# Design review: a helical minibinder against a bacterial GNAT family acetyltransferase

Target sequence: MHTSSQRGAYRISTDPQQLDLAAVHAYLAQSYWSPGVARERVERAAANSLCFGLFHGAQQVGFARVVTDKTTFAYLADVYILEAYRGQGLSKWLMQTILAHPDLQGLRRFMLATRDAHSLYAQFGFTALANPGRLMEMHRPAA

Starting binder sequence: GHSSGSAAAEEALRRVGTRRFLAANKRFNRIMSRETDARIRDRIDDLFTKLIRLNNQRRYEELAEALQEFDDEADAVE

Here is the predicted structure of the unmutated complex.
């Protein structure tokens, strides 16, 4: 079931049919973490994730993507609010909406990576990894 | 270690806490969609953020207390 919540002129929705994937692609392709990402890759990732669109009227002004099995694990990716809309508490509200989502309750581990938003996520109980040496990755840059 | 009864009691507490938290989320969204007083919105926002943190940390006894605090404040607004 798709969820929607509203606060003033803003709305958050998980309905995939409401996502403006052209806007999401335009933002992500200019981001420091996915420069030049192909449109098809953005669309495929969104189709296989739980996505949250944040809207001001008809315009999508924010996004988040949760990679999850809805049971044990989630990874929060591609979070953004368009620069013109920052400073109004929208990132906090987006996180409240994600963390209260019925399908994301009771997970053993909810992870994210952030360059500069640690204080935002700490409000909700995110911390640095207790045992970072137990995590391994295979990194393939510029996919 | 814990007995089988202790594990079952903890799971029951978790299930009740999750149900109450999800109900609080629906109430939170209803209030925030209607409320225009910034001080009331900030108060309710802070209380709900605390519920999220306690729920995520599986601190269910403290969550139950915080849920009562949230419900009391929400009753005054609704």
């Amino acid at each position: 079931m798709h969820t929607s919540s509203q606060r003033g002129a803003y709305r958050i929705s998980t309905d995939p049919q409401q996502l403006d994937l052209a806007a999401v692609h335009a933002y992500l392709a200019q981001s420091y973490w996915s420069p030049g990402v192909a449109r098809e890759r953005v669309e495929r990732a969104a189709a296989n994730s739980l996505c949250f669109g944040l809207f001001h009227g008809a315009q999508q002004v924010g996004f988040a993507r949760v990679v999850t099995d809805k049971t044990t694990f989630a990874y929060l990716a591609d979070v953004y609010i368009l620069e013109a809309y920052r400073g109004q508490g929208l990132s906090k509200w987006l996180m409240q909406t994600i963390l209260a989502h019925p399908d994301l309750q009771g997970l053993r581990r909810f992870m994210l990576a952030t360059r500069d938003a640690h204080s935002l996520y700490a409000q909700f109980g995110f911390t640095a990894l207790a045992n970072p040496g137990r995590l391994m990755e295979m990194h393939r840059p510029a996919a | 270690g814990h007995s089988s009864g202790s594990a079952a009691a903890e799971e029951a507490l978790r299930r009740v806490g999750t149900r109450r938290f999800l109900a609080a989320n629906k109430r939170f969204n209803r209030i925030m969609s209607r409320e225009t007083d910034a001080r009331i919105r900030d108060r309710i926002d802070d209380l709900f953020t605390k519920l999220i943190r306690l729920n995520n940390q599986r601190r269910y006894e403290e969550l139950a207390e915080a849920l009562q605090e949230f419900d009391d404040e929400a009753d005054a607004v609704e």

The target was a bacterial acetyltransferase (GNAT) family protein, and the binder was a 78-residue miniprotein. All structures and changes in binding described here came from computation, not experiment.

The site centred on a target helix bearing Lys92, Gln96, Leu99 and Ala100. Around it lay the loop containing Pro102, Gln105 and Gly106, the segment from Ala122 to Gly125, and a strand containing Ser5, Gln6 and Arg7. The binder covered this surface with its first two helices. Each candidate was made from the current lead, initially the starting design, and compared with it.

## 1. Phe28Ser and Asp45Glu

Phe28, in binder helix 1, rested against the target's Gln96. Asp45, in helix 2, packed against target Lys92, formed a salt bridge with it and hydrogen-bonded to Gln96. Changing them to serine and glutamate was predicted to destabilize the complex severely, and the starting design remained the lead.

Ser28 made no lasting contact, and binder Phe48 now touched Gln96. Glu45 still lay against Lys92 and had a backbone hydrogen bond with Gln96, but its salt bridge had moved to target Arg7. Either the lost aromatic surface or the redirected charge could have been responsible.

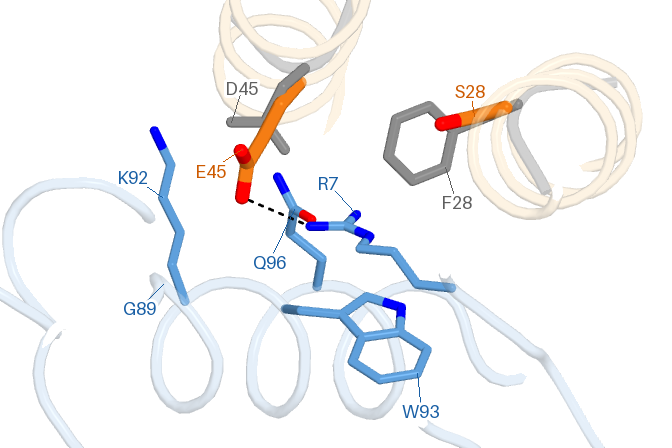
Asp45Glu and Phe28Ser near target Arg7, Lys92 and Gln96, with old side chains in gray, new ones in orange and target residues in blue. Only one of the repeated predictions is pictured each time, with dashes for its possible hydrogen bonds; only those that persist from model to model count as bonds in the text.

## 2. Arg58Gly

Arg58, in the loop after binder helix 2, hydrogen-bonded to the backbone of target Gly106 and Leu107. With glycine in its place, computed binding went up, and this candidate became the current lead.

Gly58 had no persistent contact with the target, so the contacts did not explain the gain. Glycine may have suited the turn between helices, or holding a flexible arginine in place may have cost more than its hydrogen bonds returned.

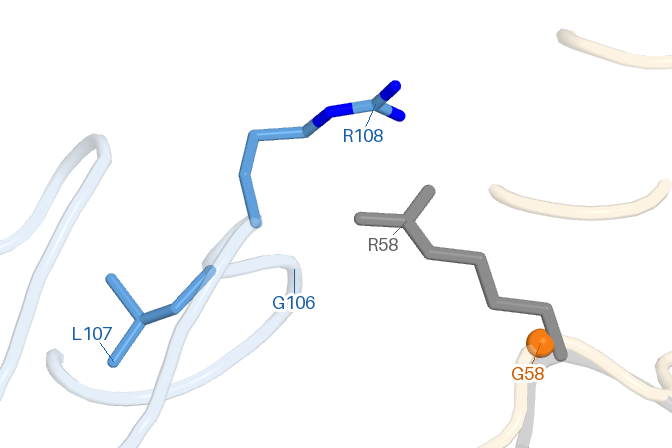
Arg58Gly beside target Gly106, Leu107 and Arg108.

## 3. Phe21Ile and Phe48Arg

Phe21, in binder helix 1, packed against target Ala100 and Gln105, while Phe48 met Ala100 from helix 2. The candidate with isoleucine and arginine at these positions was expected to be a much weaker binder and was dropped.

It could not be placed reliably on the target. Alanine's small side chain leaves room for large hydrophobic partners, and shrinking one while giving the other a charge probably spoiled that fit. Their separate effects were unresolved.

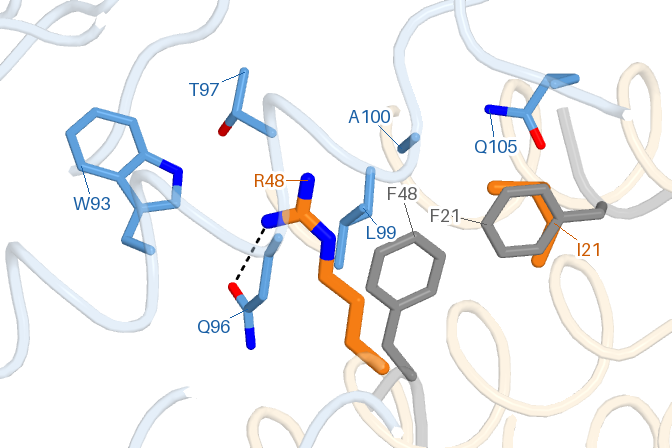
Phe48Arg and Phe21Ile with target residues including Gln96, Leu99, Ala100 and Gln105.

## 4. Asp45His

Binder Asp45, the partner of target Lys92 and Gln96, was replaced with histidine. The modelled interface deteriorated sharply, leaving the lead unchanged.

No dependable bound arrangement emerged. Histidine is bulkier than aspartate and offers lysine no negative charge, so this single mutation suggested that the small carboxylate was an important anchor.

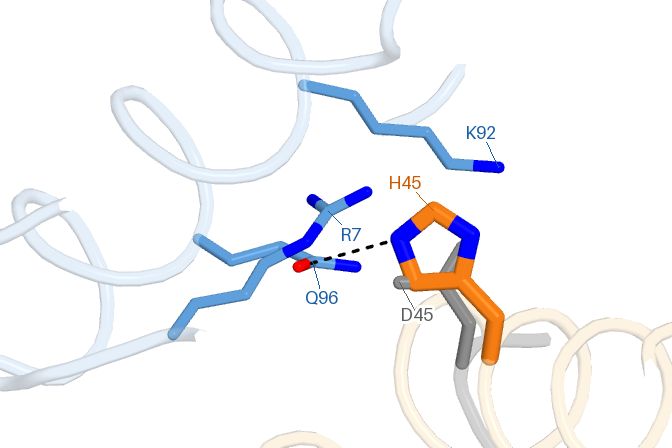
Asp45His with target Arg7, Lys92 and Gln96.

## 5. Arg41Leu

Arg41, in binder helix 2, sat close to the target's Arg7, bringing like charges together. Substituting leucine left computed binding essentially level, and the mutation was not kept.

Leu41 formed no stable target contact. Removing the potential repulsion was evidently not sufficient, perhaps because an exposed hydrophobic side chain brought a cost of its own.

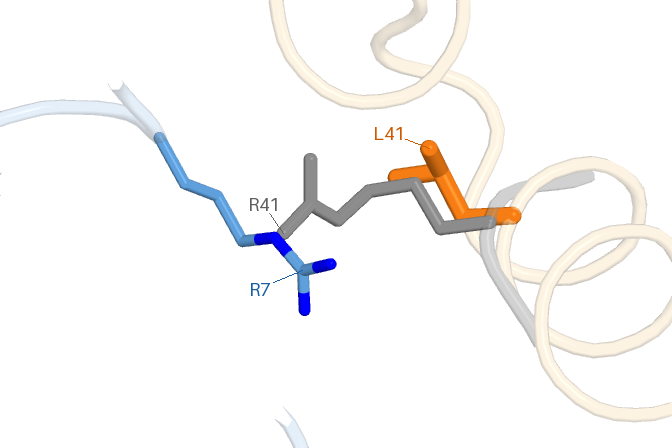
Arg41Leu near target Arg7.

## 6. Ala38Pro

Ala38, in binder helix 2, had no regular contact with the target. A proline there was predicted to bind about equally well, so the lead kept its alanine.

Pro38 also stayed clear of the target. Proline usually disrupts helices, but this position lay near the start of one, where the ring is more easily accommodated.

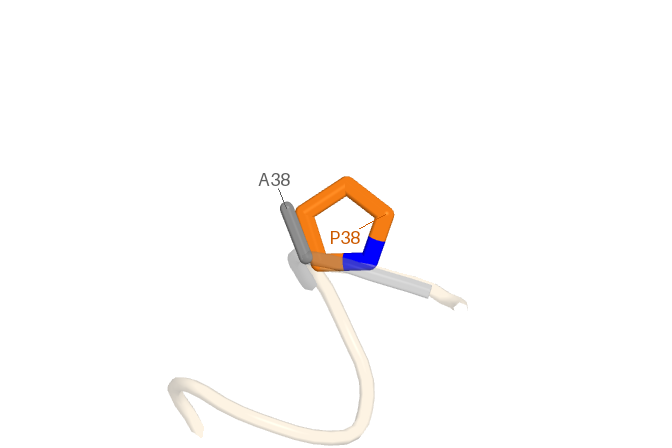
Ala38Pro, with no target residue near enough to be drawn.

## 7. Arg41Ala

Binder Arg41, still close to target Arg7, was this time changed to alanine. The mutation was predicted to stabilize the complex and joined Arg58Gly in the current lead.

Ala41 made no sustained target contact. Since leucine had also removed the charge without a predicted gain, relief of repulsion could not be the whole explanation. Alanine's small size and strong preference for helices may have supplied the difference.

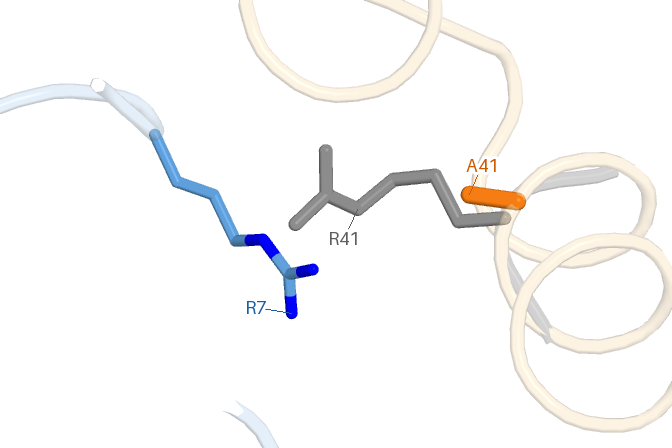
Arg41Ala near target Arg7.

## 8. Arg53Tyr and Asn56Lys

Toward the end of binder helix 2, Arg53 hydrogen-bonded to the backbone of target Gln123 and lay across Phe124 and Gly125. Asn56 hydrogen-bonded to the Phe124 backbone. With tyrosine and lysine in their places, computed binding fell steeply, and neither was retained.

Tyr53 touched only Gly125. Lys56 turned to target Leu99, packing against it and bonding to its backbone and that of Leu104. Binder Thr49 lost contact with Gln123, while binder Asn29 and Ser33 picked up target Ser5 and Gln6. The new contacts apparently could not replace the hold around Phe124, though neither mutation could be blamed individually.

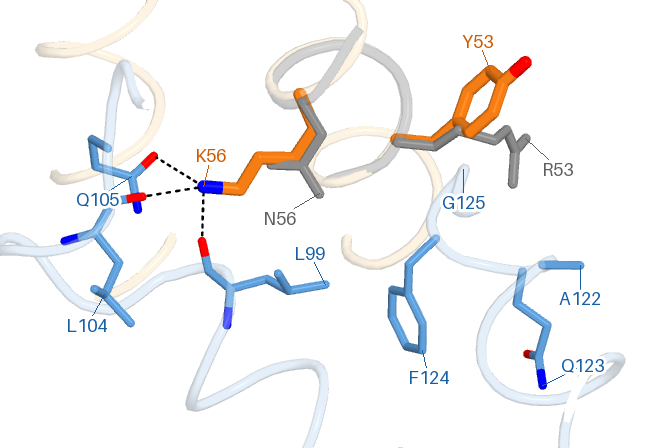
Arg53Tyr and Asn56Lys with target Leu99, Leu104, Gln105 and Ala122 through Gly125.

## 9. Met32Trp

In the current lead, Met32 of binder helix 1 packed against target Arg7. The tryptophan variant was predicted to bind far worse and was set aside.

Trp32 still met Arg7, but distant binder Leu22 lost its contact with target Pro102. Although tryptophan can stack well on arginine, its rigid bulk may have shifted the helix where flexible methionine had fitted.

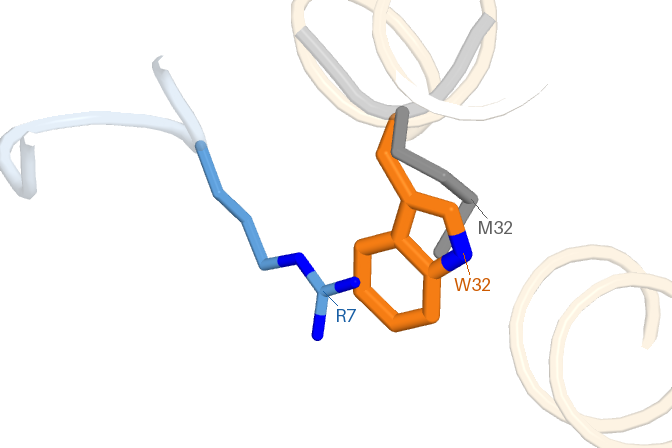
Met32Trp against target Arg7.

## 10. Lys26Glu and Ser33Gln

Both positions lay in binder helix 1, where Lys26 had no consistent target contact and Ser33 only grazed target Gln6 and Arg7. Introducing glutamate and glutamine made no appreciable difference to the modelled interface, and the lead stood.

Glu26 remained out of contact, and Gln33 merely brushed Gln6. Both positions were probably too peripheral for these polar exchanges to matter.

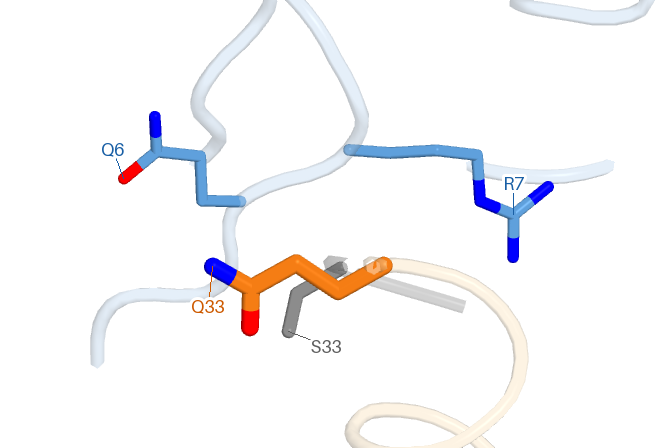
Ser33Gln beside target Gln6 and Arg7.

## 11. Phe48Leu

Binder Phe48, which packed against target Ala100, was replaced with leucine. This candidate was expected to be a weaker binder and was not carried forward.

Leu48 touched Gln96 instead of Ala100, and binder Asn29 gained a hydrogen bond to target Ser5. Hydrophobicity alone seemed insufficient here, with the reach and flat face of the ring probably needed to cover Ala100.

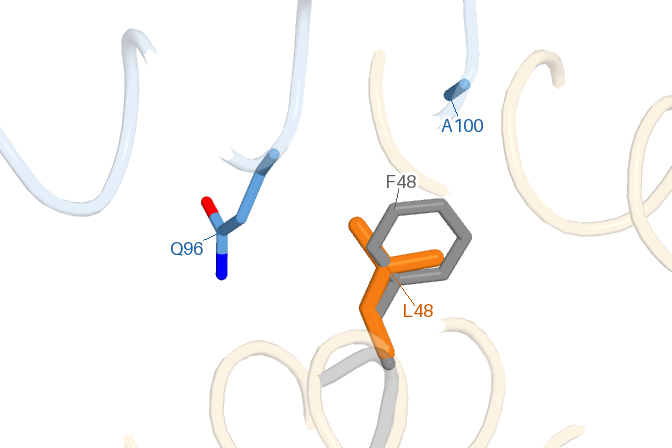
Phe48Leu with target Gln96 and Ala100.

## 12. Phe21His

Histidine replaced binder Phe21, whose ring lay against target Ala100 and Gln105. The change was predicted to destabilize the complex greatly, so phenylalanine stayed.

His21 still packed against Ala100 and now hydrogen-bonded to Gln105, while binder Asn29 again bonded to target Ser5. The likely problem was that partly burying a smaller, polar ring cost more than the added hydrogen bonds supplied.

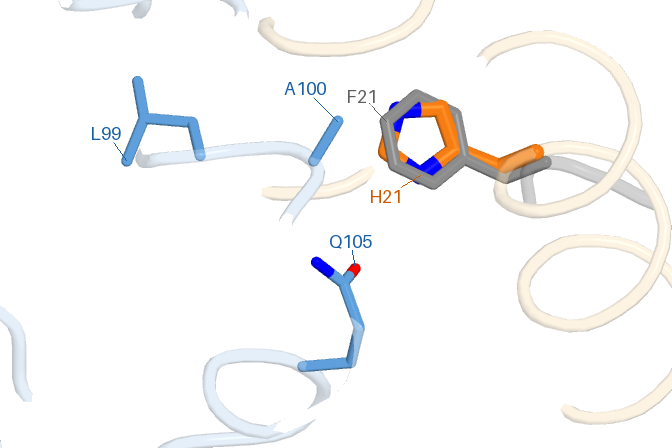
Phe21His with target Leu99, Ala100 and Gln105.

## 13. Phe48Ile and Arg53Lys

These mutations in binder helix 2 replaced the ring on target Ala100 and the arginine that contacted target Gln123, Phe124 and Gly125. Computed binding went down, and the lead was unchanged.

Ile48 no longer reached Ala100 and only skimmed Gln96. Lys53 kept the packing on Phe124 and Gly125 but lacked the hydrogen bond to Gln123, and binder Met32 parted from target Arg7. The result resembled that for Phe48Leu, so the missing ring could have accounted for it, but the lysine's share was unknown.

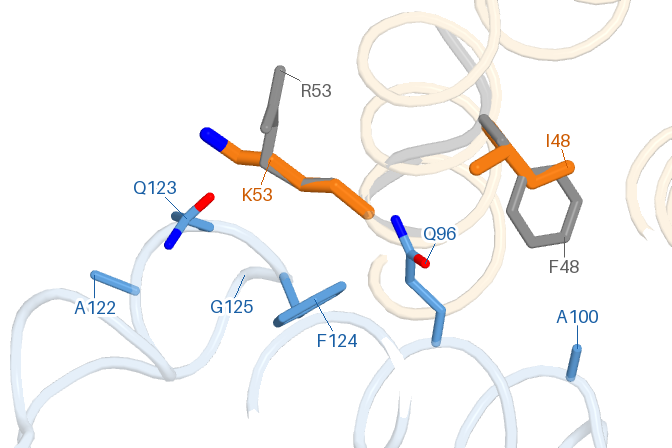
Arg53Lys and Phe48Ile with target Gln96, Ala100 and Ala122 through Gly125.

## 14. Asp45Glu and Ile52Lys

Binder Asp45 engaged target Lys92 and Gln96, and Ile52, two turns further along helix 2, nestled among target Gln96, Leu99 and Phe124. The glutamate and lysine combination was predicted to bind much worse and was discarded.

The prediction gave no trustworthy placement for the binder. Lysine would have brought a charge into a largely hydrophobic patch, a plausible cause. However, Asp45Glu had also been part of the large predicted loss in candidate 1 and could have contributed.

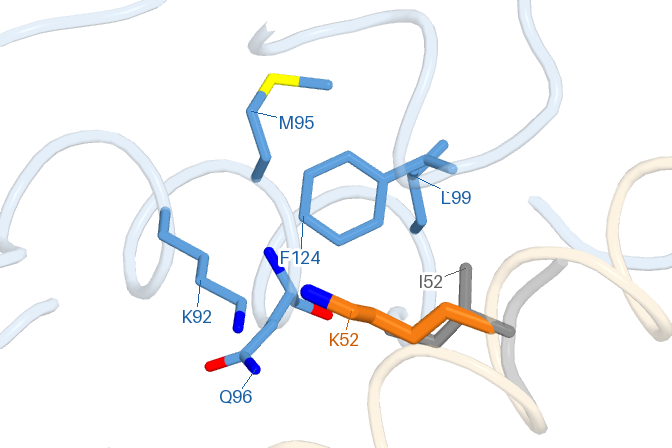
Ile52Lys, laid onto the earlier design's pose, with target Lys92, Met95, Gln96, Leu99 and Phe124.

## 15. Glu62Asp

Glu62, in binder helix 3, made no enduring contact with the target. After it was shortened to aspartate, computed binding was about the same, and the lead kept glutamate.

Asp62 was likewise away from the target. Elsewhere, binder Thr18, Leu22 and Asn56 lost their respective contacts with target Gln105, Pro102 and Phe124. These losses had no obvious link to the mutation, and showed that individual contacts could disappear without changing the overall prediction.

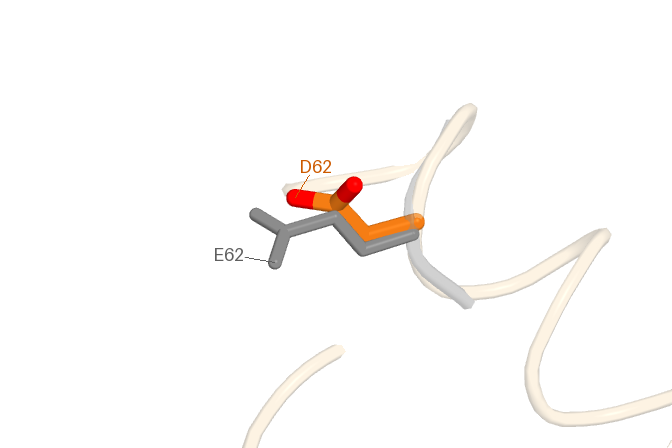
Glu62Asp, which had no target residue within drawing range.

## 16. Thr18Ile and Leu51Ala

Thr18, in binder helix 1, packed against target Gln105, whereas Leu51 in helix 2 had no settled target contact. With isoleucine and alanine substituted, the modelled interface improved, and the candidate became the current lead.

Ile18 kept the Gln105 contact, and Ala51 remained apart from the target. Isoleucine may have offered more nonpolar surface to the glutamine, or alanine may have let the binder's helices settle differently. Neither mutation was tested alone.

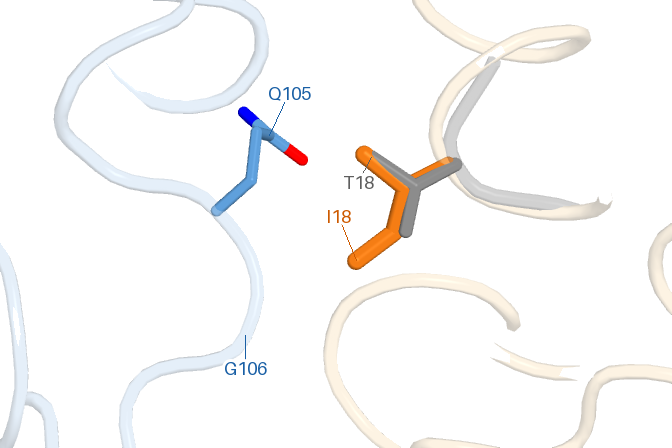
Thr18Ile beside target Gln105 and Gly106.

## The final design

Candidate 16 was the best overall, carrying Thr18Ile, Arg41Ala, Leu51Ala and Arg58Gly. It was expected to be a much stronger binder than the starting design, and its interface was predicted with confidence.

Final binder sequence: GHSSGSAAAEEALRRVGIRRFLAANKRFNRIMSRETDARIADRIDDLFTKAIRLNNQGRYEELAEALQEFDDEADAVE

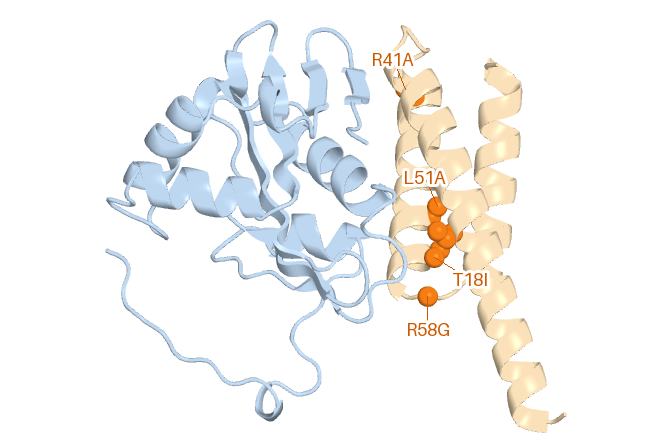
The final complex, with the target in pale blue, the binder in pale orange and side chains that differ from the start as orange spheres.

## What this target wants from a binder

The predictions favored large nonpolar rings over target Ala100, supplied by binder Phe21 and Phe48, and an aspartate at binder position 45 facing target Lys92 and Gln96. Single mutations supported each of these choices, as well as methionine over tryptophan at position 32, beside target Arg7.

Evidence from paired mutations was less specific. It favored keeping Phe28 on target Gln96, hydrophobic Ile52 against target Leu99 and Phe124, and Arg53 and Asn56 along target Phe124 and Gly125. Binder Ile18, Leu22, Asn25, Asp46, Thr49 and Asn55 completed the modelled interface, but their individual contributions were untested.

At the margins, the predictions favored small residues, with alanine at binder position 41 and glycine at 58. They argued against shrinking the central rings, putting charged or polar groups into the hydrophobic contacts, and trading close packing for extra hydrogen bonds.